Biochemist: The target is a Clostridium PTS system IIA component of the L-Asc family, or one domain of it: MIEKIINKDVVEVNVEVENWEGAVKAAGDILVKNNKVKETYIEAMIDTVKAIGPYIVMAPGIAMPHARPECGVIDGGISIITLKEPVNFGNKEFDPVKLIFALCAKESESHIELLKDLSVILDDDKVIEKCSNIKTKDELIEILLESYKNNK

The starting minibinder has 66 residues: MNLEEYYKIPKEKLEKAYEEIKELGDPELIEKFEKAMKSKGKYIVFFIGFFLFENPTEFVIKFLRN

Here is the predicted structure of the unmutated complex.
């Protein structure tokens, strides 16, 4: 599943943003471009980050923006970005954030399988370190897929 | 929902799902749940899944069996 989903259409690397709102918007714009969500979902993700702040940052350097499915999800999907300069989301332990997985889902077996495959990558503590000096989308894709392959 | 309520909800949902899974009496499913609680990645995804989906126990069962 994840091997078909993580491709050049869902990733961007070294994205320039001023703050966490810009980071969420950049990741959300990919979901919009891929017809996974309506524009309103981006605002919903920002509202969710405002509500749960520190807990959107779920591992060192990694944030996982998401919102309720009824807030504009068309189909399940993921976008993955690295930031040129890390930003703070408000988590004293895990900030600053440089790697973002934005998620949208409706409850289905395929979306649950996506989350299951993602959990394998999130268990790999080496992923964030390997992302520190990447230059291309292909490098990011390789890091993520190799992590999945080695830890599934 | 404030931060304290958000943090508490996944924990309560995990406890409820575990009790319901034990009531099913499937030893393999129980073992998978207990193993998943030792995984940072699965804990994170359960937290997200509980936020995204209406039925935590059904989500967990589908997740573990998928």
């Amino acid at each position: 599943m994840i091997e078909k989903i993580i491709n050049k259409d869902v990733v961007e690397v070294n994205v320039e943003v001023e703050n966490w709102e810009g980071a969420v918007k950049a990741a959300g714009d990919i979901l919009v471009k891929n017809n996974k969500v309506k524009e309103t979902y981006i605002e919903a993700m920002i509202d969710t980050v405002k509500a749960i702040g520190p807990y959107i940052v779920m591992a060192p350097g990694i944030a996982m923006p998401h919102a309720r499915p009824e807030c504009g999800v068309i189909d399940g999907g993921i976008s993955i970005i690295t930031l040129k300069e890390p930003v703070n989301f408000g988590n004293k332990e895990f900030d600053p954030v440089k790697l973002i997985f934005a998620l949208c889902a409706k409850e289905s077996e395929s979306h649950i399988e996506l989350l299951k495959d993602l959990s394998v990558i999130l268990d790999d503590d080496k992923v964030i370190e390997k992302c520190s000096n990447i230059k291309t989308k292909d490098e990011l894709i390789e890091i993520l897929l190799e992590s999945y392959k080695n830890n599934k | 929902m404030n931060l304290e309520e958000y943090y508490k909800i996944p924990k309560e949902k995990l406890e409820k799902a575990y009790e319901e899974i034990k009531e099913l009496g499937d030893p393999e499913l129980i073992e998978k749940f207990e193993k998943a609680m030792k995984s940072k990645g699965k804990y994170i995804v359960f937290f997200i899944g509980f936020f995204l989906f209406e039925n935590p126990t059904e989500f967990v069962i589908k997740f573990l069996r998928n």

Where do they meet?

Structural biologist: The binder's third helix lies across the target's Met58, Met64, Leu103 and Leu122, reaching His66 and Arg68. Its fourth helix faces the target helix carrying Ile112, Leu115 and Lys116, and its first sits by the target's Ile52 and Tyr55. All structures and outcomes here are computed, with no experimental check.

Biochemist: Each design alters the best binder so far, the parent sequence. We begin with Lys42Arg, Val45Gln, Phe51Leu and Lys62Phe. On the target, Lys42 grazes Ser119 and Asp123, Val45 meets Leu115 and Ser119, Phe51 lies against Thr48 and residues 66–68, and Lys62 touches Ile112. Is this a predicted gain of binding?

Structural biologist: No, a large predicted loss, with no reliable placement of the binder. Losing the ring at 51 or putting polar glutamine beside the target's Leu115 could be responsible.

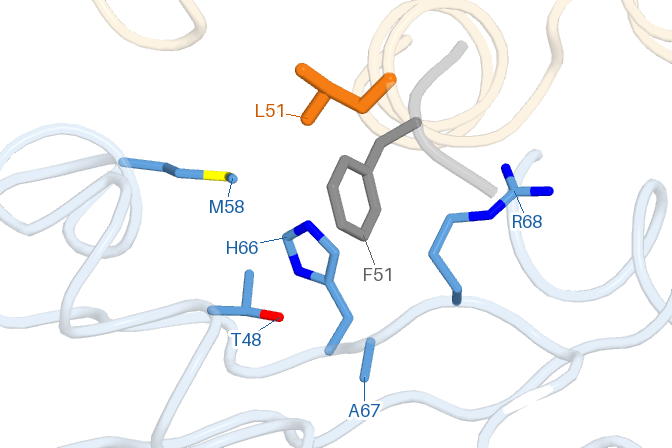
Phe51Leu overlaid on the earlier pose near target Thr48, His66 and Arg68, with the old side chain gray, the new one orange and target residues blue. Each close-up shows one of several predicted models, with close polar atoms joined by dashes; some don't hold up in repeat predictions, and the text doesn't count them.

Biochemist: The binder's terminal Asn66 touches target Glu113 and makes a backbone hydrogen bond with Lys116. Is Asn66Gln predicted to be beneficial, detrimental or neutral?

Structural biologist: Beneficial, and it becomes the parent sequence. Glutamine keeps those contacts, adds packing on target Ile112 and hydrogen-bonds to the backbone at Glu109 and Glu113. Its extra methylene probably supplies the reach.

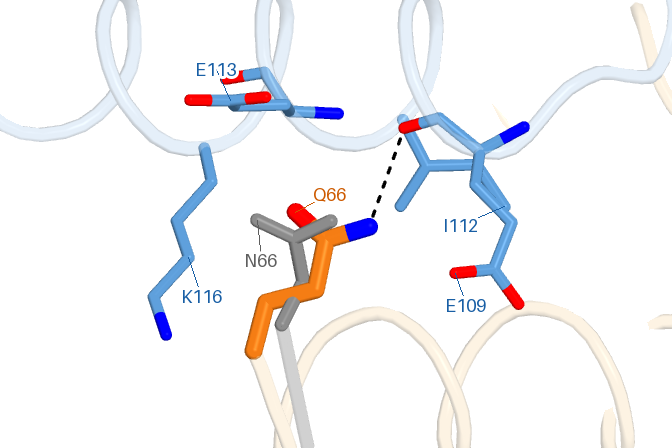
Asn66Gln with target Glu109, Ile112, Glu113 and Lys116.

Biochemist: Leu3, in the first helix, rests on target Pro54 and Tyr55. Is Leu3Ser bad news for predicted binding?

Structural biologist: No, it's neutral, and we keep leucine. Serine only brushes target Glu93, while the binder's Tyr7 gains a hydrogen bond to the backbone of target Val57. Leucine's packing seems dispensable.

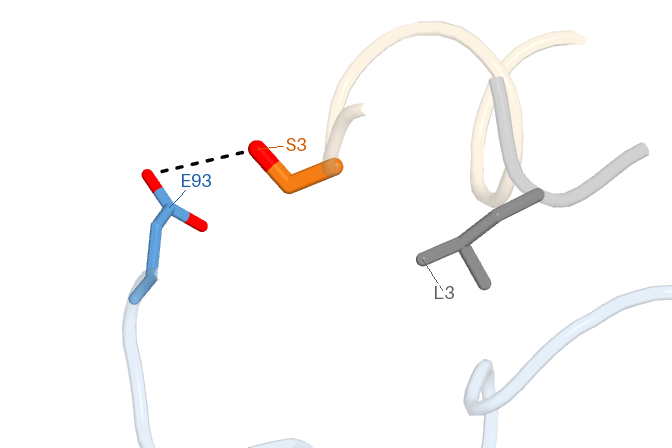
Leu3Ser near target Glu93, with the old binder overlaid on the new pose.

Biochemist: Now Asn2Thr, Lys40Pro, Tyr43Leu and Val45Ala. Asn2 grazes target Ile52, and Tyr43 has no stable partner. Lys40 bonds through its backbone to target Asp123 and forms a salt bridge with Asp125, while Val45 meets Leu115 and Ser119. Which should bind more tightly, this design or the parent sequence?

Structural biologist: The prediction favors this design, so all four mutations carry forward. Thr2 and Leu43 make no lasting contact, and Pro40 gives up both of lysine's bonds. Ala45 still touches target Leu115, as the binder's Ile48 and Phe63 now do. Proline may suit the start of the third helix, but no mutation can be credited individually.

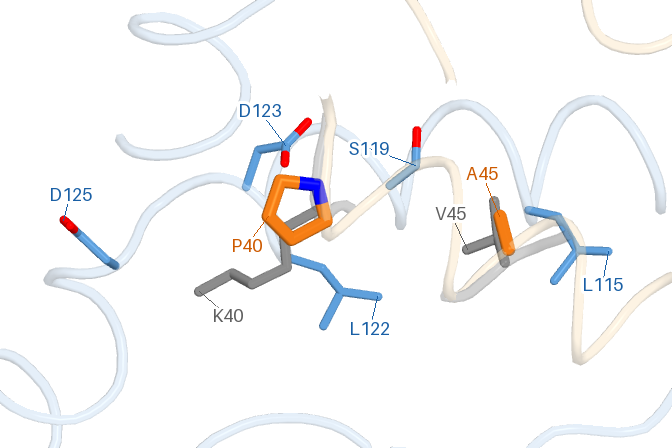
Val45Ala and Lys40Pro with target Leu115, Ser119, Asp123 and Asp125.

Biochemist: Ala45 packs only against target Leu115. Does Ala45Ile leave predicted binding intact?

Structural biologist: Yes, essentially unchanged, so alanine stays. Isoleucine also reaches target Leu118, Ser119 and Leu122, but the binder's Ile48 and Phe63 lose Leu115. The extra bulk may simply redistribute the packing.

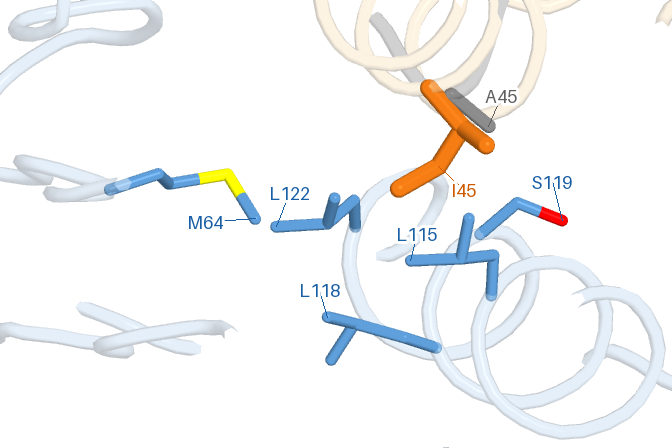
Ala45Ile with target Leu115, Leu118, Ser119 and Leu122.

Biochemist: Take Gly41Ala, Phe59Leu and Gln66Asp. Gly41's backbone bonds to target Asp123, Phe59 covers Ile112 and Leu115, and Gln66 bonds to Glu109, Glu113 and Lys116. Should we expect a gain of binding?

Structural biologist: No, predicted binding falls sharply, and no convincing complex emerges. Aspartate might be repelled by the target's glutamates, though crowding at 41 or losing the ring at 59 could also matter.

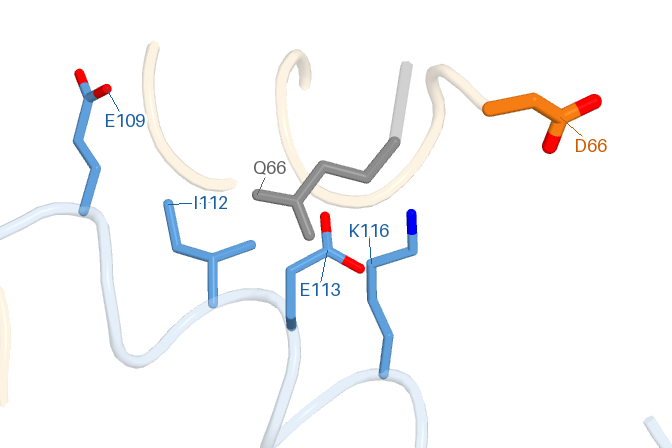
Gln66Asp with target Glu109, Ile112, Glu113 and Lys116.

Biochemist: Next come Ala45Met, Phe53Tyr and Gln66Arg. Ala45 touches target Leu115, and Gln66 has those same bonds. Phe53, in the loop after the third helix, contacts the target's Ala105, Lys106, Glu107, Ile112 and Leu115. What label does the prediction give?

Structural biologist: Detrimental. Met45 spreads over more target surface, including Met64 and Leu122. Arg66 forms a salt bridge with Glu109 but loses glutamine's side-chain bonds to the target backbone. Tyr53 retains only Glu107 and Ile112, so its hydroxyl may fit poorly, though the mutations aren't separated.

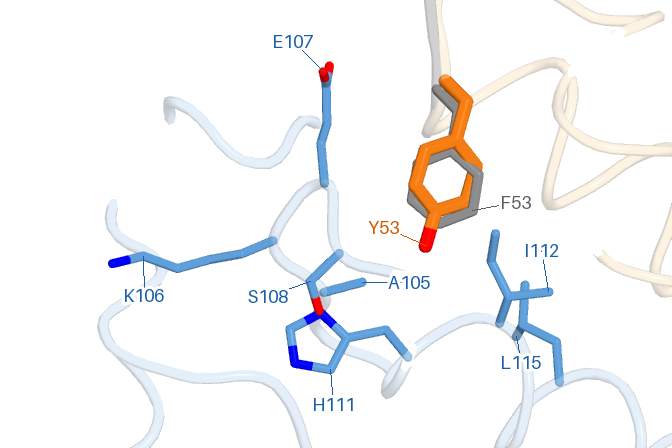
Phe53Tyr with target Ala105, Lys106, Glu107, Ile112 and Leu115.

Biochemist: Phe63, in the fourth helix, lies on target Ile112, Leu115 and Lys116. Is Phe63Gln expected to hurt?

Structural biologist: Yes, predicted binding suffers badly. Glutamine hydrogen-bonds to the target backbone at Ile112 and Lys116 but loses Leu115, and the binder's Phe53 slips off Ala105 and Leu115. Polar bonds apparently cannot replace a large ring on this hydrophobic patch.

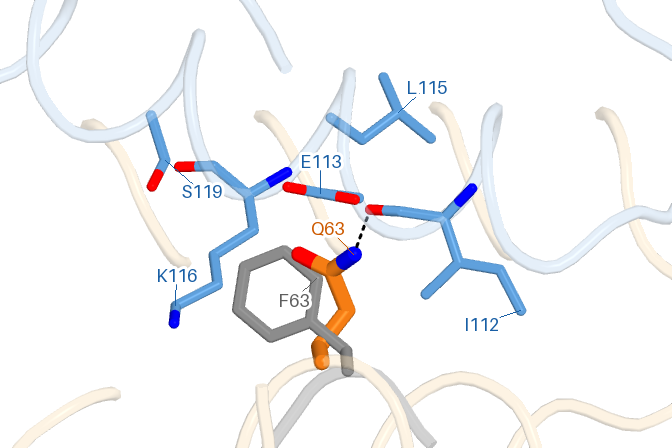
Phe63Gln with target Ile112, Leu115 and Lys116.

Biochemist: Leu52 ends the third helix, touching target His66 and bonding through its backbone to Arg68. Which is modelled as tighter, Leu52Ile or the parent sequence?

Structural biologist: Neither; they look equivalent, and leucine stays. Isoleucine keeps the bond and trades the target's His66 for Pro69 and Ala105, while the binder's Phe53 loses some packing. Either aliphatic shape seems acceptable.

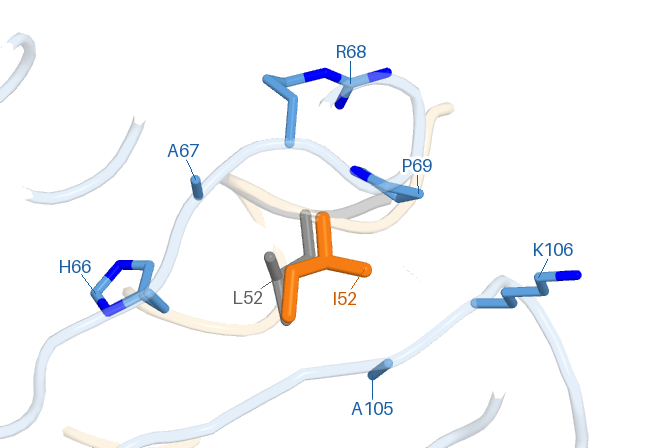
Leu52Ile with target His66, Arg68, Pro69 and Ala105.

Biochemist: Consider Ser39Arg, Phe51Ile and Lys62Arg. Ser39, just before the third helix, hydrogen-bonds to target Asp123. Phe51 spans Thr48 and residues 66–68, and Lys62 touches Ile112. Does predicted binding stay intact?

Structural biologist: No, it weakens. Arg39 and Arg62 form salt bridges with target Asp123 and Glu109 respectively, but Ile51 packs only on His66, keeping its backbone bond to Arg68. Exposed ion pairs may not repay the lost aromatic packing.

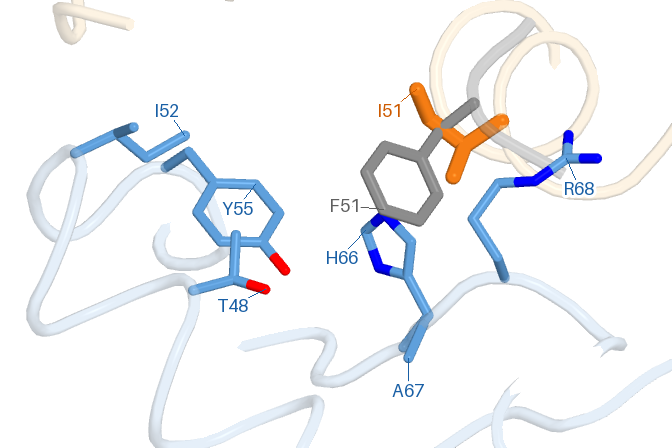
Phe51Ile with target Thr48, His66, Ala67 and Arg68.

Biochemist: What about Tyr7Trp, Ile48Pro, Phe53Asp and Lys62Arg? On the target, Tyr7 grazes Tyr55 and Val57, and Ile48 sits among Met58, Met64, His66, Leu103 and Leu115. Phe53 covers residues 105–107, Ile112 and Leu115, and Lys62 touches Ile112. Is a gain predicted?

Structural biologist: No, a heavy loss. Trp7 packs on target Tyr55 and Arg62 keeps Ile112, but Pro48 loses Met64, and Asp53 exchanges all its packing for a hydrogen bond to His111. Proline within a helix and a charge replacing a hydrophobic anchor are both plausible causes.

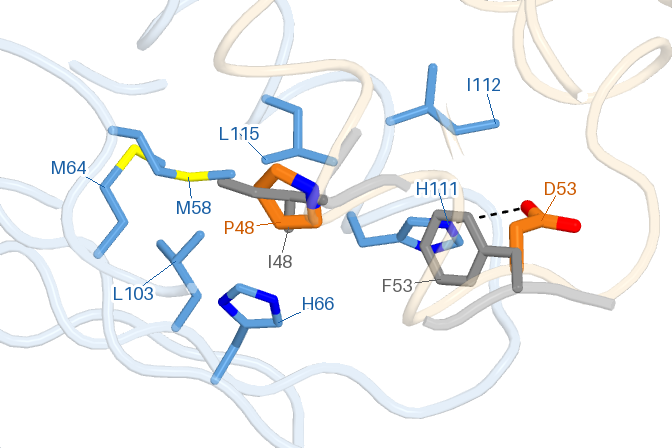
Ile48Pro and Phe53Asp with target Met58, Met64, His111 and Leu115.

Biochemist: Gly41Ile, Lys42Arg, Ile48Val and Gly49Asp all fall in the third helix. Gly41 bonds to target Asp123, Lys42 grazes Ser119 and Asp123, Ile48 occupies the patch around Met64, and Gly49 brushes Leu115. How would the prediction label them?

Structural biologist: Strongly detrimental, with no trustworthy pose to inspect. The glycines may leave little room for side chains, and aspartate would put a charge beside target Leu115, but that is conjecture.

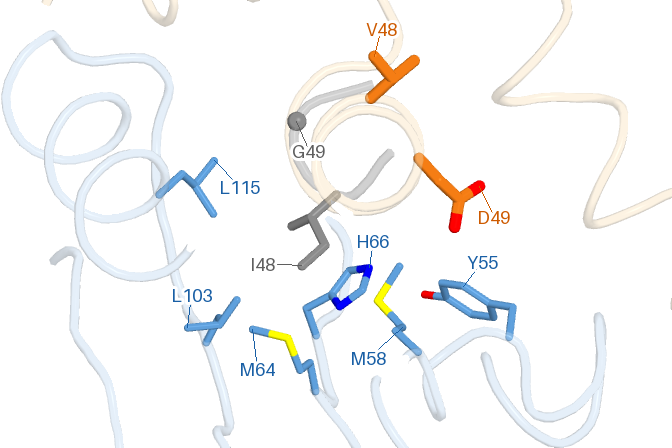
Ile48Val and Gly49Asp overlaid on the earlier pose near target Met58, Met64, Leu103 and Leu115.

Biochemist: Now Leu3Ala, Tyr6Arg and Phe53Met. In this parent sequence Leu3 has no steady partner, Tyr6 rests on target Ile52 and Tyr55, and Phe53 covers residues 105–107, Ile112 and Leu115. Bad news for predicted binding?

Structural biologist: Yes, it declines. Ala3 skims target Glu93, Arg6 lies on Tyr55 and Phe94, and Met53 merely grazes Arg68. Since position 3 tolerates serine, I suspect the vacated Phe53 site, without excluding Arg6.

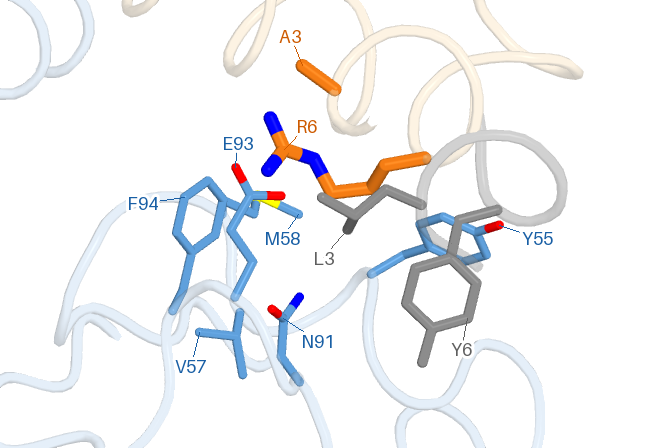
Tyr6Arg and Leu3Ala near target Tyr55, Glu93 and Phe94, with the old binder overlaid on the new pose.

Biochemist: Take Ser39Tyr, Ala45Tyr, Phe53Leu and Gln66Val. Ser39 bonds to target Asp123, Ala45 touches Leu115, Phe53 fills its site by Ala105, and Gln66 bonds to Glu109, Glu113 and Lys116. Is this design or the parent sequence expected to bind better?

Structural biologist: The parent sequence, by far; the design finds no dependable pose. Tyrosine may be too bulky at 45, leucine lacks the ring at 53, and valine's side chain cannot hydrogen-bond at 66. Any could contribute.

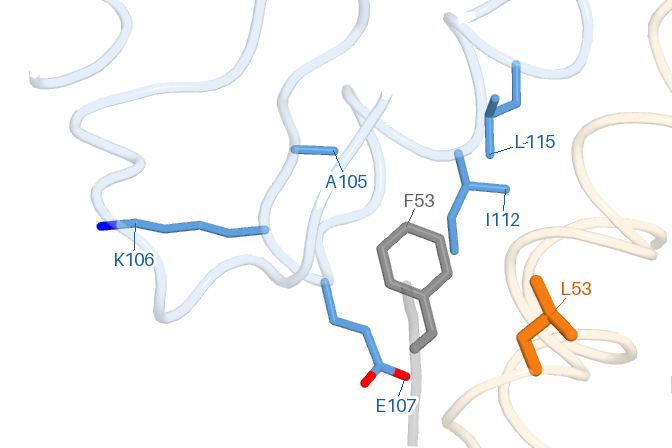
Phe53Leu overlaid on the earlier pose near target Ala105, Glu107, Ile112 and Leu115.

Biochemist: And Leu3Phe, Phe51Tyr and Phe63Ser? Leu3 lacks a stable contact, Phe51 spans target Thr48 and residues 66–68, and Phe63 covers Ile112, Leu115 and Lys116. Is predicted binding preserved?

Structural biologist: No, it is greatly impaired. Phe3 finds no partner, and Tyr51 keeps its contacts and adds a hydrogen bond to target Thr48. Ser63 hardly reaches Ile112 and Lys116, making it the likeliest cause, in line with Phe63Gln.

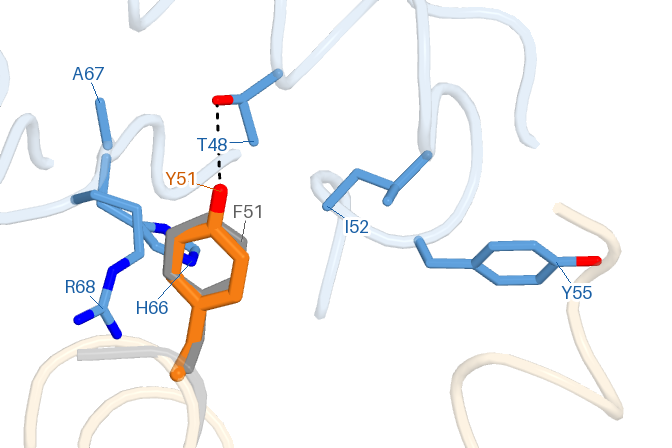
Phe51Tyr with target Thr48, His66, Ala67 and Arg68.

Biochemist: Next are Pro40Glu, Phe53Tyr and Phe63Leu. Pro40 brushes target Asp123, Phe53 lies by residues 105–107, and both phenylalanines touch Ile112 and Leu115. Should this count as a predicted gain?

Structural biologist: No, a large loss. Glu40 gains a backbone bond to target Asp123, while Tyr53 again loses Ala105, Lys106 and Leu115. Leu63 keeps phenylalanine's packing partners, though perhaps covers them less well. The contacts don't fully explain the size of the drop.

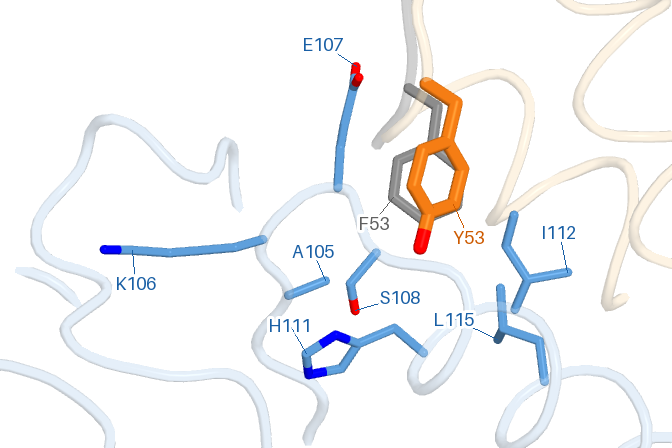
Phe53Tyr with target Ala105, Lys106, Glu107 and Leu115.

Biochemist: Consider Lys42Gln, Ala45Ile and Phe47Arg, in the third helix. Lys42 grazes target Ser119 and Asp123, Ala45 touches Leu115, and Phe47 barely meets Met58. Beneficial, detrimental or neutral in the prediction?

Structural biologist: Beneficial, and all three are kept. Gln42 remains peripheral, Ile45 contacts target Leu115, Leu118, Ser119 and Leu122, and Arg47 packs on Met58, presumably through its aliphatic stem. Ala45Ile alone is neutral, so the gain probably needs one or both of the other mutations.

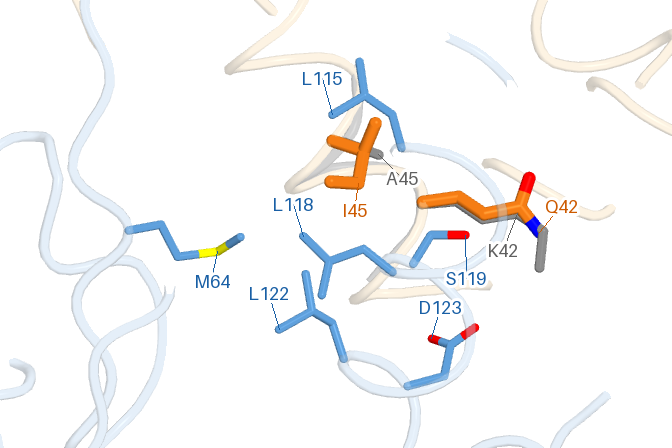
Ala45Ile and Lys42Gln with target Leu115, Leu118, Ser119, Leu122 and Asp123.

Biochemist: Which design is best overall?

Structural biologist: That last one, predicted to bind far better than the start, with a confidently modelled interface. It carries Asn2Thr, Lys40Pro, Lys42Gln, Tyr43Leu, Val45Ile, Phe47Arg and Asn66Gln: MTLEEYYKIPKEKLEKAYEEIKELGDPELIEKFEKAMKSPGQLIIFRIGFFLFENPTEFVIKFLRQ

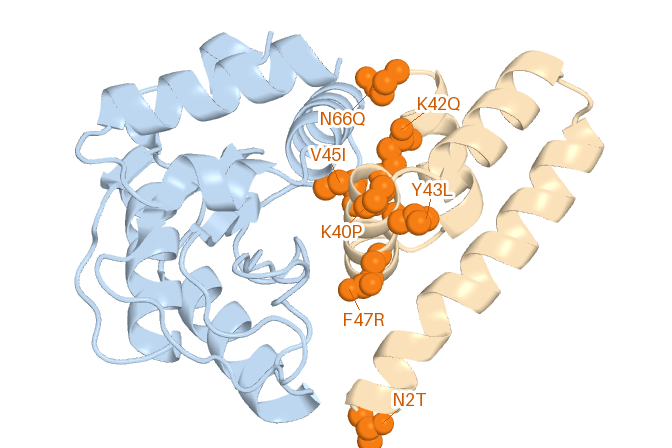
The final complex, with the target pale blue, the binder pale orange and side chains that differ from the start as orange spheres.

Biochemist: So what does this target want from a binder?

Structural biologist: The predictions favor a hydrophobic core with well-placed polar edges. Binder Ile44 and Ile48 cover the target's surface around Met58, Phe51 lies against residues 66–68, Phe53 sits by Ala105, and Phe59 and Phe63 shield the Ile112 region. The ring at 63 has the most direct support, since the others change only alongside further mutations.

At the edges, they favor glutamine over asparagine at binder position 66, and the best design retains Ser39 and Gly41 bonding to target Asp123. Position 45 accepts alanine or isoleucine, 52 accepts leucine or isoleucine, and 3 tolerates serine.

They disfavor small or polar residues at 63, and every design that replaces Gly41, Ile48, Phe51, Phe53 or Phe59 fares worse. Above all, they argue against trading hydrophobic packing for an extra hydrogen bond or salt bridge.